Mutating an antibody Fv against a DUF2087 protein

The target is the DUF2087 domain-containing protein of Luteipulveratus mongoliensis: MPAVPTVLGMSTTTPTDPTEPRKRLVVLHLIAQELTPGERYTQVEVDSRIRGLHPDVAALRRQLVDEGFVERRAGEYWRADDSAPPMAS

The starting Fv, numbered sequentially along each chain, is: VH: DVQLVESGGGLVQPGGSRKLSCAASGFTFSSYQMHWVRQAPEKGLEWVAYISREGGIKYYADTVKGRFTISRDNPKNTLFLQMTSLRSEDTAMYYCARQIKSGLKIILAMDVWGAGTTVTVSS VL: DIQLTQSPASLAVSLGQRVTISCRASESVDLLGISQLQWYQQKPGQPPKLLIYAASNLASGVPARFSGSGSGTDFSLNIHPVEEDDIAMYFCQQGSNWPLTFGGGTKLEIK

Structure prediction before any mutation:
């Protein structure tokens, strides 16, 4: 799994710092992009996508779900659908 | 029908406290981030606070930080705003608002709003 | 904080005409290729109603005579043709960085 700072091109700040709200959303988005739409993942598999980016792996996993990038049920994780609100109505 | 209904407003003295409630219905409340937005009489809109789907992440406008606390009770489909150390400049209509569901996209837009509840801070 | 400047502050037009309302941001509101710029309508005595999200996407139930455009720092809301139901305040809002901020509003009246 590539490091988030390298993918984002940032040189002087760590993109995995969850205390910077704008950077946190970007990091969460990038991590979620590593997941394949329609696949179900275990906790270990999600953690492996985060590993190498930030030592607080469990916090970022929880934030992925909490911010709606990833769904979770019964120990399974999957990427949120890339959907917009209905166009007609 | 998707609906948000605020309550708990009213007249309060400076330095006082008040807790606003927002009852959600017609949608899966626990799946949405939520906001509070206020509007002083004959003025523009001011974002006040944000809460993530499970409440693990909260943000506040600098004007209310340290005085206001956003919270939610997902089993009861209710959003709250606890206000303390109230000032005259907190006088406003307070709206709760649902953030649009955007999947992987980052879109901080509010697609459902309540009718609001008025808080008036005067001596 | 990102400041949003709307213009004009108010305008009056005849039914059937085109209205263009401008919103200028103090810095780019683009994030990951998406312009984080929303438009809301607020009629007297009512809460705001989402019209446009992410610069140009029509919200559910909004008539096609509303449209949005722009990127970076300069954005527009277009209404054509203007109908009597469109008498309202219009606000832009950015979502690219905290705190979320709104424009000062534009009042639309019908002559």
């Amino acid at each position: 799994m590539p490091a988030v700072p390298t993918v984002l091109g940032m040189s002087t700040t760590t993109p995995t710092d969850p205390t910077e709200p704008r950077k946190r959303l970007v990091v969460l988005h990038l991590i979620a992009q590593e997941l394949t739409p329609g696949e179900r993942y275990t906790q270990v598999e999600v953690d492996s996508r985060i590993r190498g980016l930030h030592p607080d792996v469990a916090a970022l996993r929880r934030q992925l779900v909490d911010e709606g990038f990833v769904e979770r049920r019964a120990g399974e994780y999957w990427r949120a659908d890339d959907s917009a609100p209905p166009m007609a109505s | 029908d998707v609906q948000l209904v605020e309550s708990g407003g009213g007249l309060v003295q400076p330095g006082g406290s008040r807790k606003l409630s927002c009852a959600a219905s017609g949608f899966t409340f626990s799946s949405y981030q939520m906001h509070w937005v206020r509007q002083a009489p004959e003025k523009g809109l001011e974002w006040v606070a944000y809460i993530s789907r499970e409440g693990g992440i909260k943000y506040y406008a600098d004007t209310v930080k340290g005085r206001f606390t956003i919270s939610r009770d997902n089993p009861k489909n209710t959003l709250f705003l606890q206000m303390t150390s109230l000032r005259s400049e907190d006088t406003a209509m307070y709206y709760c608002a649902r953030q649009i569901k955007s999947g992987l996209k980052i879109i901080l837009a509010m697609d459902v709003w309540g009718a609001g509840t008025t808080v008036t801070v005067s001596s | 904080d990102i400041q949003l400047t709307q213009s004009p502050a108010s305008l009056a037009v005849s039914l059937g005409q085109r209205v263009t309302i401008s919103c200028r941001a103090s810095e780019s509101v683009d994030l990951l290729g998406i312009s984080q710029l929303q438009w809301y309508q607020q009629k007297p005595g009512q809460p705001p109603k989402l019209l446009i999200y992410a610069a140009s996407n029509l919200a559910s139930g909004v008539p096609a005579r509303f449209s949005g455009s722009g990127s970076g720092t300069d954005f527009s809301l277009n209404i054509h043709p203007v109908e009597e139901d469109d008498i309202a305040m219009y606000f832009c809002q950015q979502g690219s960085n905290w705190p979320l901020t709104f424009g000062g509003g534009t009042k639309l009246e019908i002559k």

Every structure and binding outcome here comes from computation rather than experiment.

The first variant is heavy G103S, in CDR-H3, where the glycine only grazes the target's Gly68, Phe69, Ala80 and Asp81. It shows reduced predicted binding and is dropped. The serine packs against target Ala80 and hydrogen-bonds to the Asp81 and Asp82 backbones, so the contacts do not explain the loss. The loop may need glycine's flexibility.

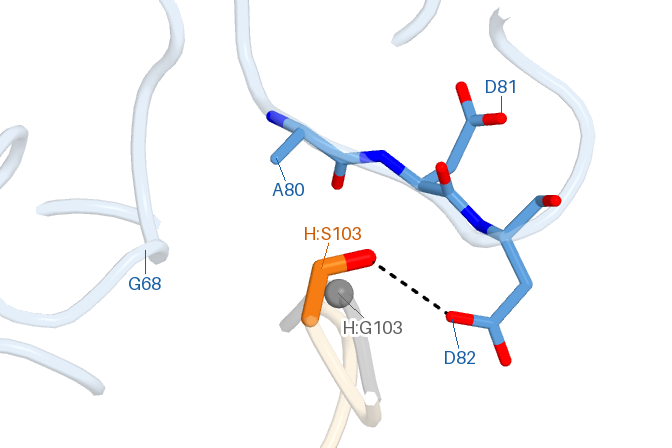
Heavy G103S near target Ala80, Asp81 and Asp82, with the old side chain gray, the new one orange and target residues blue. Throughout, dashed lines are the polar contacts of just the one model drawn; the description keeps to bonds found in a majority of the models.

Heavy Y50W/L104M/K105Y is combined with light S60D. Heavy Tyr50 hydrogen-bonds to target Glu67, heavy Leu104 contacts His29, Ala32, Gln33 and Arg79, and the other two lie at the fringe. The model estimates greatly diminished binding. The pose shifts, and the tryptophan lies against target Leu25 without bonding to Glu67. That lost bond may matter, but no mutation is isolated.

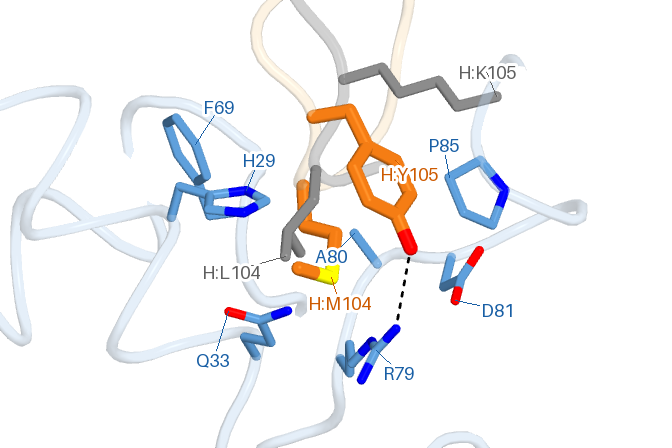
Heavy L104M/K105Y near target His29, Gln33, Arg79 and Pro85.

Heavy E54K reverses a CDR-H2 charge that pairs with target Arg72 but sits near the like-charged Asp66. The modelled complex is about equally stable, and the starting design remains the current lead. Lysine keeps the backbone hydrogen bond to Asp66 and packs against it. Relieved repulsion may offset the lost salt bridge.

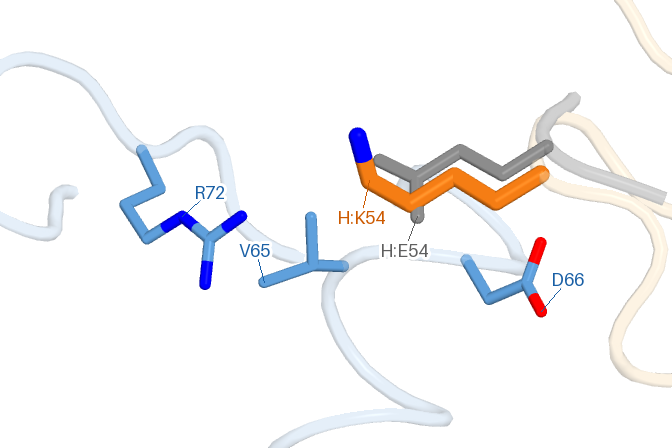
Heavy E54K beside target Asp66 and Arg72.

Light D30E lengthens an acidic CDR-L1 residue that brushes target Arg22. Predicted binding improves, and this variant becomes the current lead. Light Glu30 and Ser96 both gain backbone hydrogen bonds to Arg22, while heavy Leu104 loses its bond to target His29. A better-seated Arg22 may be responsible, although the Ser96 bond also appears in the two preceding variants.

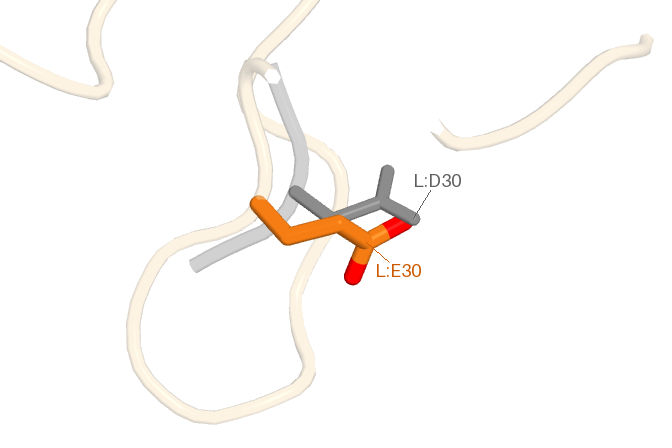
Light D30E, with no target residue close enough to be drawn.

Light L31F replaces a leucine resting against target Arg22. Binding is predicted to be about equal to the current lead's, so the mutation is not kept. The ring also reaches Leu25 and Val26 on the same helix, but broader contact alone brings no clear gain.

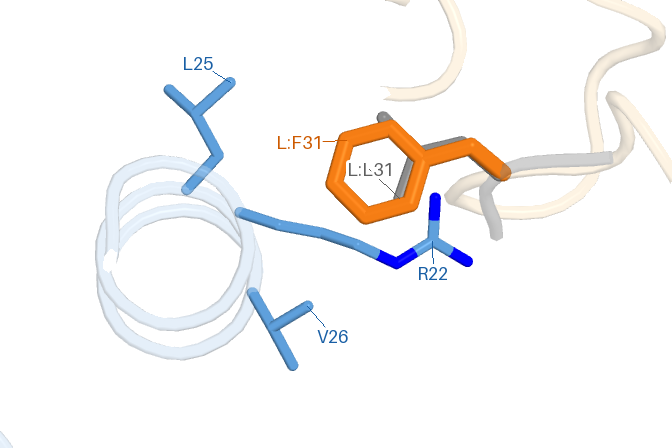
Light L31F against target Arg22, Leu25 and Val26.

Heavy S52H enlarges a CDR-H2 serine that nestles against target Asp66 and hydrogen-bonds to it. Predicted affinity is severely compromised. The model cannot place the Fv reliably, suggesting that a hydroxyl fits here but a ring does not.

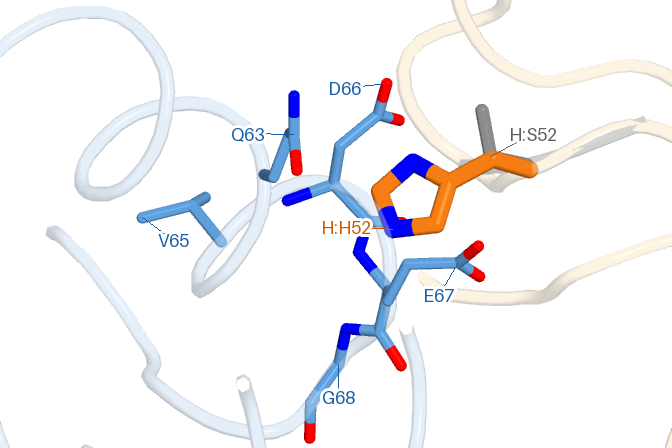
Heavy S52H overlaid on the current lead's pose, near target Asp66 and Glu67.

Heavy G56N adds a side chain where the backbone hydrogen-bonds to target Asp66. The variant shows essentially unchanged predicted binding and is set aside. Asparagine keeps that bond and adds another, but heavy Arg53 loses its bond to the target's Val70 backbone, perhaps cancelling the benefit.

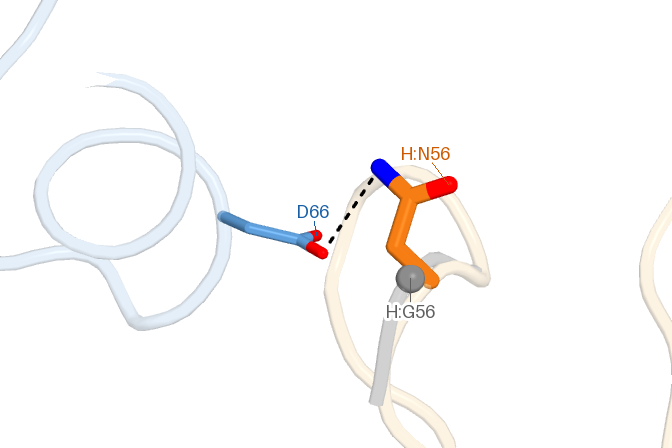
Heavy G56N beside target Asp66.

Light W98I replaces the CDR-L3 tryptophan lying against target Pro21. The model estimates diminished binding. Isoleucine still touches Pro21, but heavy Arg53 and Ile57 lose some packing. Proline stacks well on aromatic rings, which a branched side chain probably cannot imitate.

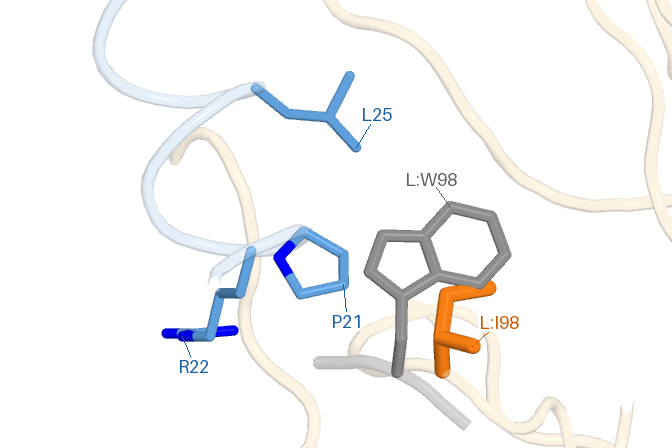
Light W98I near target Pro21, Arg22 and Leu25.

Heavy S52R/E54Y/Y59D is combined with light S96Y. Heavy Ser52 and Glu54 bond to target Asp66, heavy Tyr59 contacts Pro21 and Arg24, and light Ser96 bonds to Arg22. The complex is predicted to be far less stable, with no dependable pose. Crowding at heavy position 52 could suffice, although the other mutations may contribute.

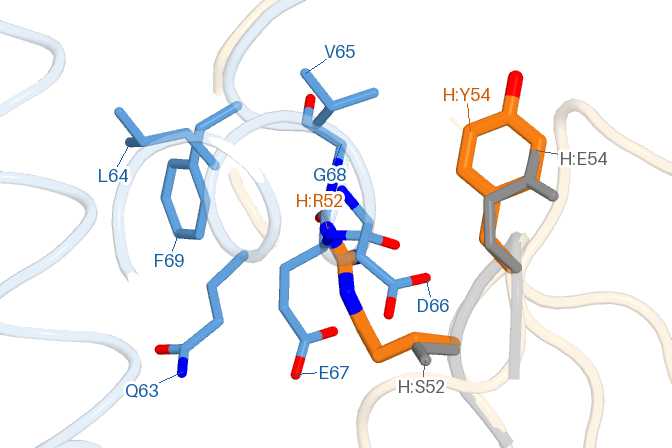
Heavy S52R/E54Y overlaid on the current lead's pose, near target Val65, Asp66 and Glu67.

Heavy Y50H/Y59L/G103D with light N97E alters the tyrosines bonded to target Glu67 and Arg24, the glycine near Asp81 and an asparagine against Arg22. Computed binding drops sharply. The Fv docks differently, both tyrosine hydrogen bonds vanish, and light Glu97 forms salt bridges with target Arg22 and Lys23. These new charge pairs apparently cannot replace the original arrangement.

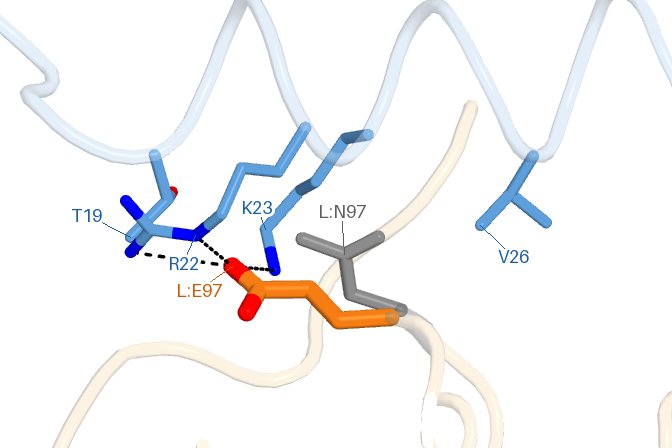
Light N97E near target Arg22 and Lys23, with the old binder overlaid on the variant's pose.

Heavy S52E puts an acid in place of the serine bonded to target Asp66. Predicted binding falls far below the current lead's, and no reliable pose emerges. Repulsion from Asp66 and Glu67 is plausible, but histidine and arginine variants also fare badly, pointing to size as the shared problem.

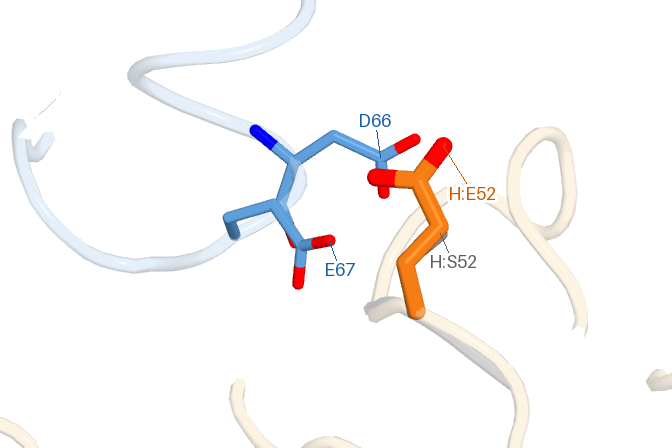
Heavy S52E overlaid on the current lead's pose, beside target Asp66 and Glu67.

Heavy R53E/G56P is combined with light L31V/S96M. Heavy Arg53 bonds to target Val65, Asp66 and Val70 and pairs with Glu71, heavy Gly56 bonds to Asp66, and both light residues contact Arg22. Modelled affinity is badly compromised, and the pose is uncertain. Glutamate would face an acidic patch and proline lacks a backbone NH to donate, though neither is tested alone.

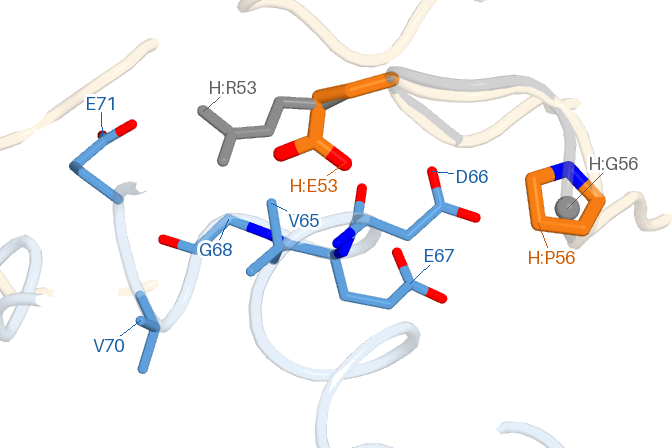
Heavy R53E/G56P overlaid on the current lead's pose, near target Asp66, Val70 and Glu71.

Light N97F replaces the asparagine lying against target Arg22. The variant shows greatly reduced predicted binding. Phenylalanine touches the same arginine, so the contacts leave the loss unexplained.

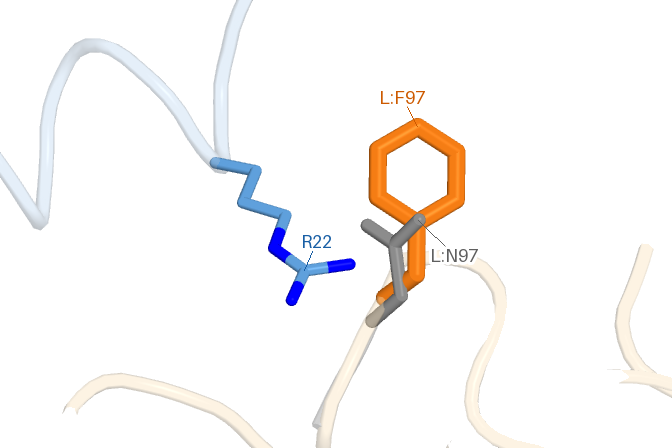
Light N97F beside target Arg22.

Heavy R53H changes only the arginine that links target Val65, Asp66, Val70 and Glu71. The model predicts much weaker binding. The pose shifts, and histidine keeps the Asp66 contacts but loses the Glu71 salt bridge and the bonds to both valine backbones. Arginine's reach and charge therefore seem important.

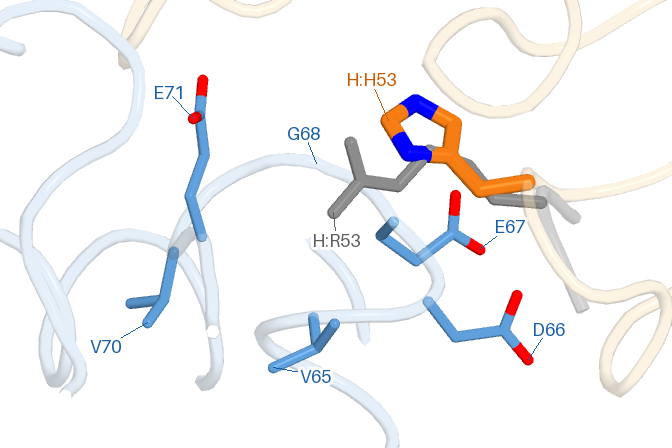
Heavy R53H near target Val65, Asp66, Val70 and Glu71.

Heavy I106V trims a CDR-H3 side chain that rests on target Phe69. The modelled complex is about as stable as before, and the current lead stands. Valine preserves the contact, so the extra carbon appears dispensable.

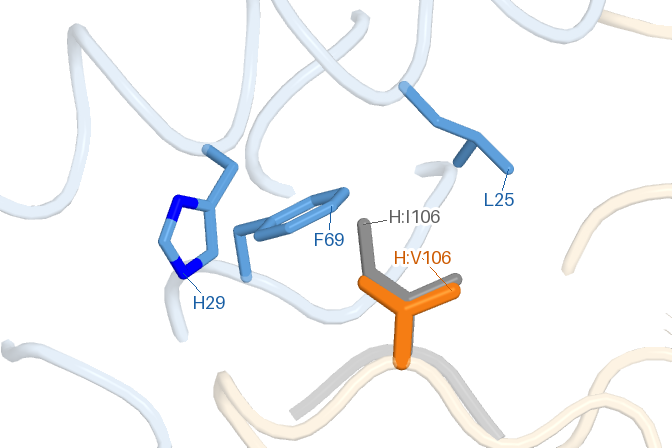
Heavy I106V near target Leu25, His29 and Phe69.

Heavy R53F/L104T is combined with light L32Q/S96Y. Besides the arginine paired with target Glu71 and the serine bonded to Arg22, this replaces heavy Leu104, against His29 and Phe69, and light Leu32, against Val26 and His29. Predicted binding is greatly reduced, with no trustworthy pose. Losing the arginine may be enough, and making both leucines polar could add to the cost.

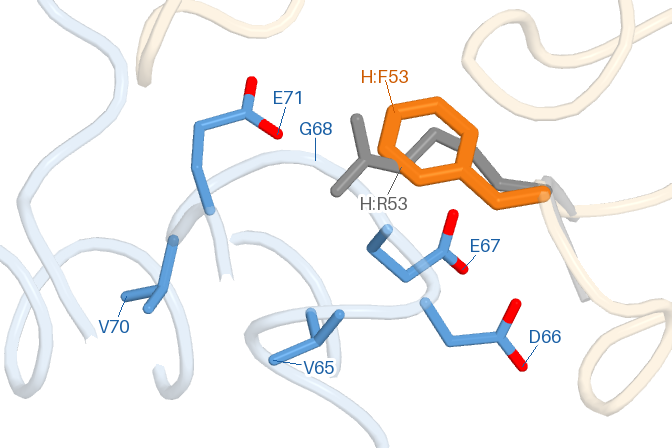
Heavy R53F overlaid on the current lead's pose, near target Asp66, Val70 and Glu71.

Heavy S102R/L108K is combined with light L31F/W98Y. Heavy Ser102 has no lasting target contact, heavy Leu108 skims Leu25, and light Leu31 and Trp98 rest on Arg22 and Pro21, respectively. Predicted binding surpasses the current lead's, and all four mutations are carried forward. Light Phe31 spreads onto target Leu25 and Val26, and light Tyr98 keeps a ring on Pro21. Heavy Arg102 grazes target Asp81 and Asp82, heavy Lys108 grazes Glu67, and heavy Lys101 gains a salt bridge to Glu71, while light Glu30 loses its Arg22 bond. Added positive charge may suit this acidic surface, but no single mutation can be credited.

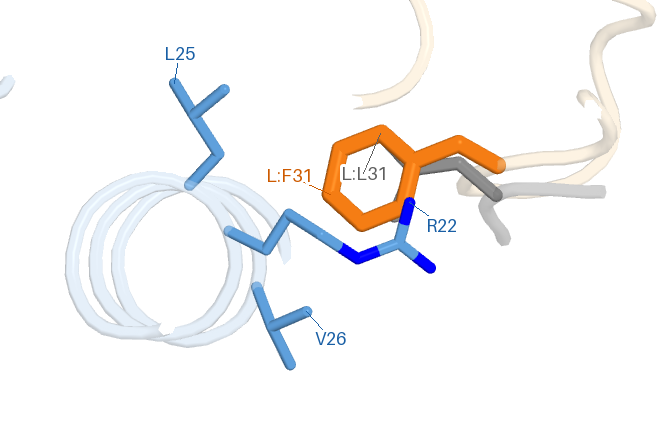
Light L31F against target Arg22, Leu25 and Val26.

Heavy R102G/I106V is combined with light G95S/N97F. Heavy Arg102 lies near target Asp81 and Asp82, heavy Ile106 rests on Phe69, light Asn97 touches Arg22, and light Gly95 has no persistent contact. Predicted affinity is roughly conserved, so the current lead is retained. Heavy Val106 touches target Leu25 as well as Phe69, and heavy Lys108 gains a salt bridge to Glu67 as heavy Lys101 loses its own. Light N97F, so costly alone, is tolerated here, showing that a mutation's effect can depend on its background.

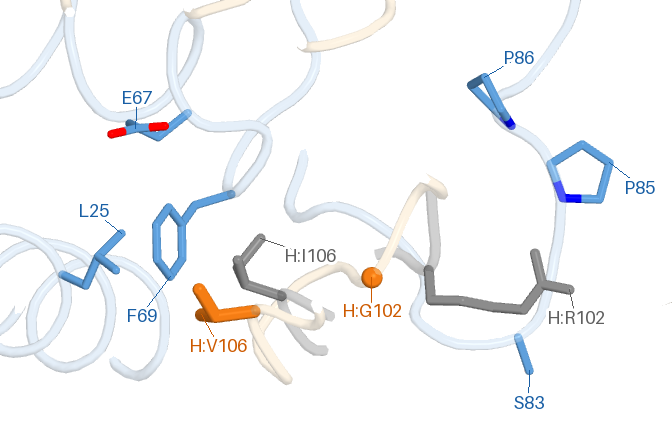
Heavy R102G/I106V near target Leu25, Glu67 and Phe69.

The best design carries heavy S102R/L108K and light D30E/L31F/W98Y, and is predicted to bind far better than the starting Fv, in a confidently modelled pose: VH: DVQLVESGGGLVQPGGSRKLSCAASGFTFSSYQMHWVRQAPEKGLEWVAYISREGGIKYYADTVKGRFTISRDNPKNTLFLQMTSLRSEDTAMYYCARQIKRGLKIIKAMDVWGAGTTVTVSS VL: DIQLTQSPASLAVSLGQRVTISCRASESVEFLGISQLQWYQQKPGQPPKLLIYAASNLASGVPARFSGSGSGTDFSLNIHPVEEDDIAMYFCQQGSNYPLTFGGGTKLEIK

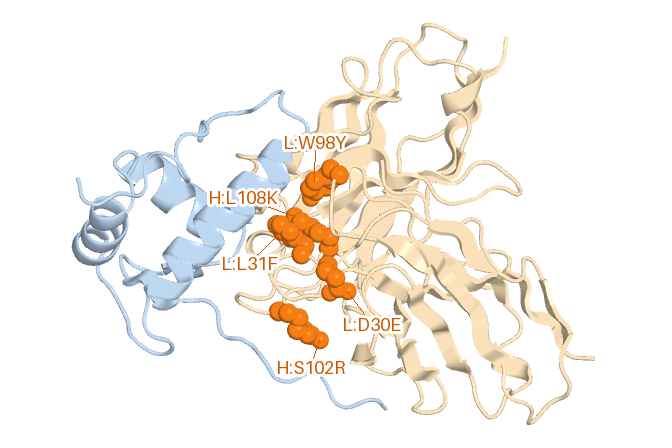
The final complex, with the target pale blue, the binder pale orange and side chains that differ from the start as orange spheres.

The predictions favor a binder whose CDR-H2 grips the target from Val65 to Glu71. That calls for a small serine at heavy 52 against Asp66 and a long, positive arginine at heavy 53 reaching Glu71. Heavy Tyr50 and Tyr59, bonded to target Glu67 and Arg24, seem worth keeping, though neither is tested alone. Heavy 54 and 56, which hold Asp66 through their backbones, allow some variation.

In CDR-H3, the models favor glycine at heavy 103 and retain aliphatic side chains at 104 and 106 against target Phe69, with basic residues nearby possibly helping. On the target's Pro21 to His29 helix, they favor glutamate at light 30, hydrophobic residues at light 31 and 32, and an aromatic ring at light 98. They argue against enlarging heavy Ser52, replacing heavy Arg53, putting phenylalanine at light 97 on its own, or assuming that more contacts will raise the predicted affinity.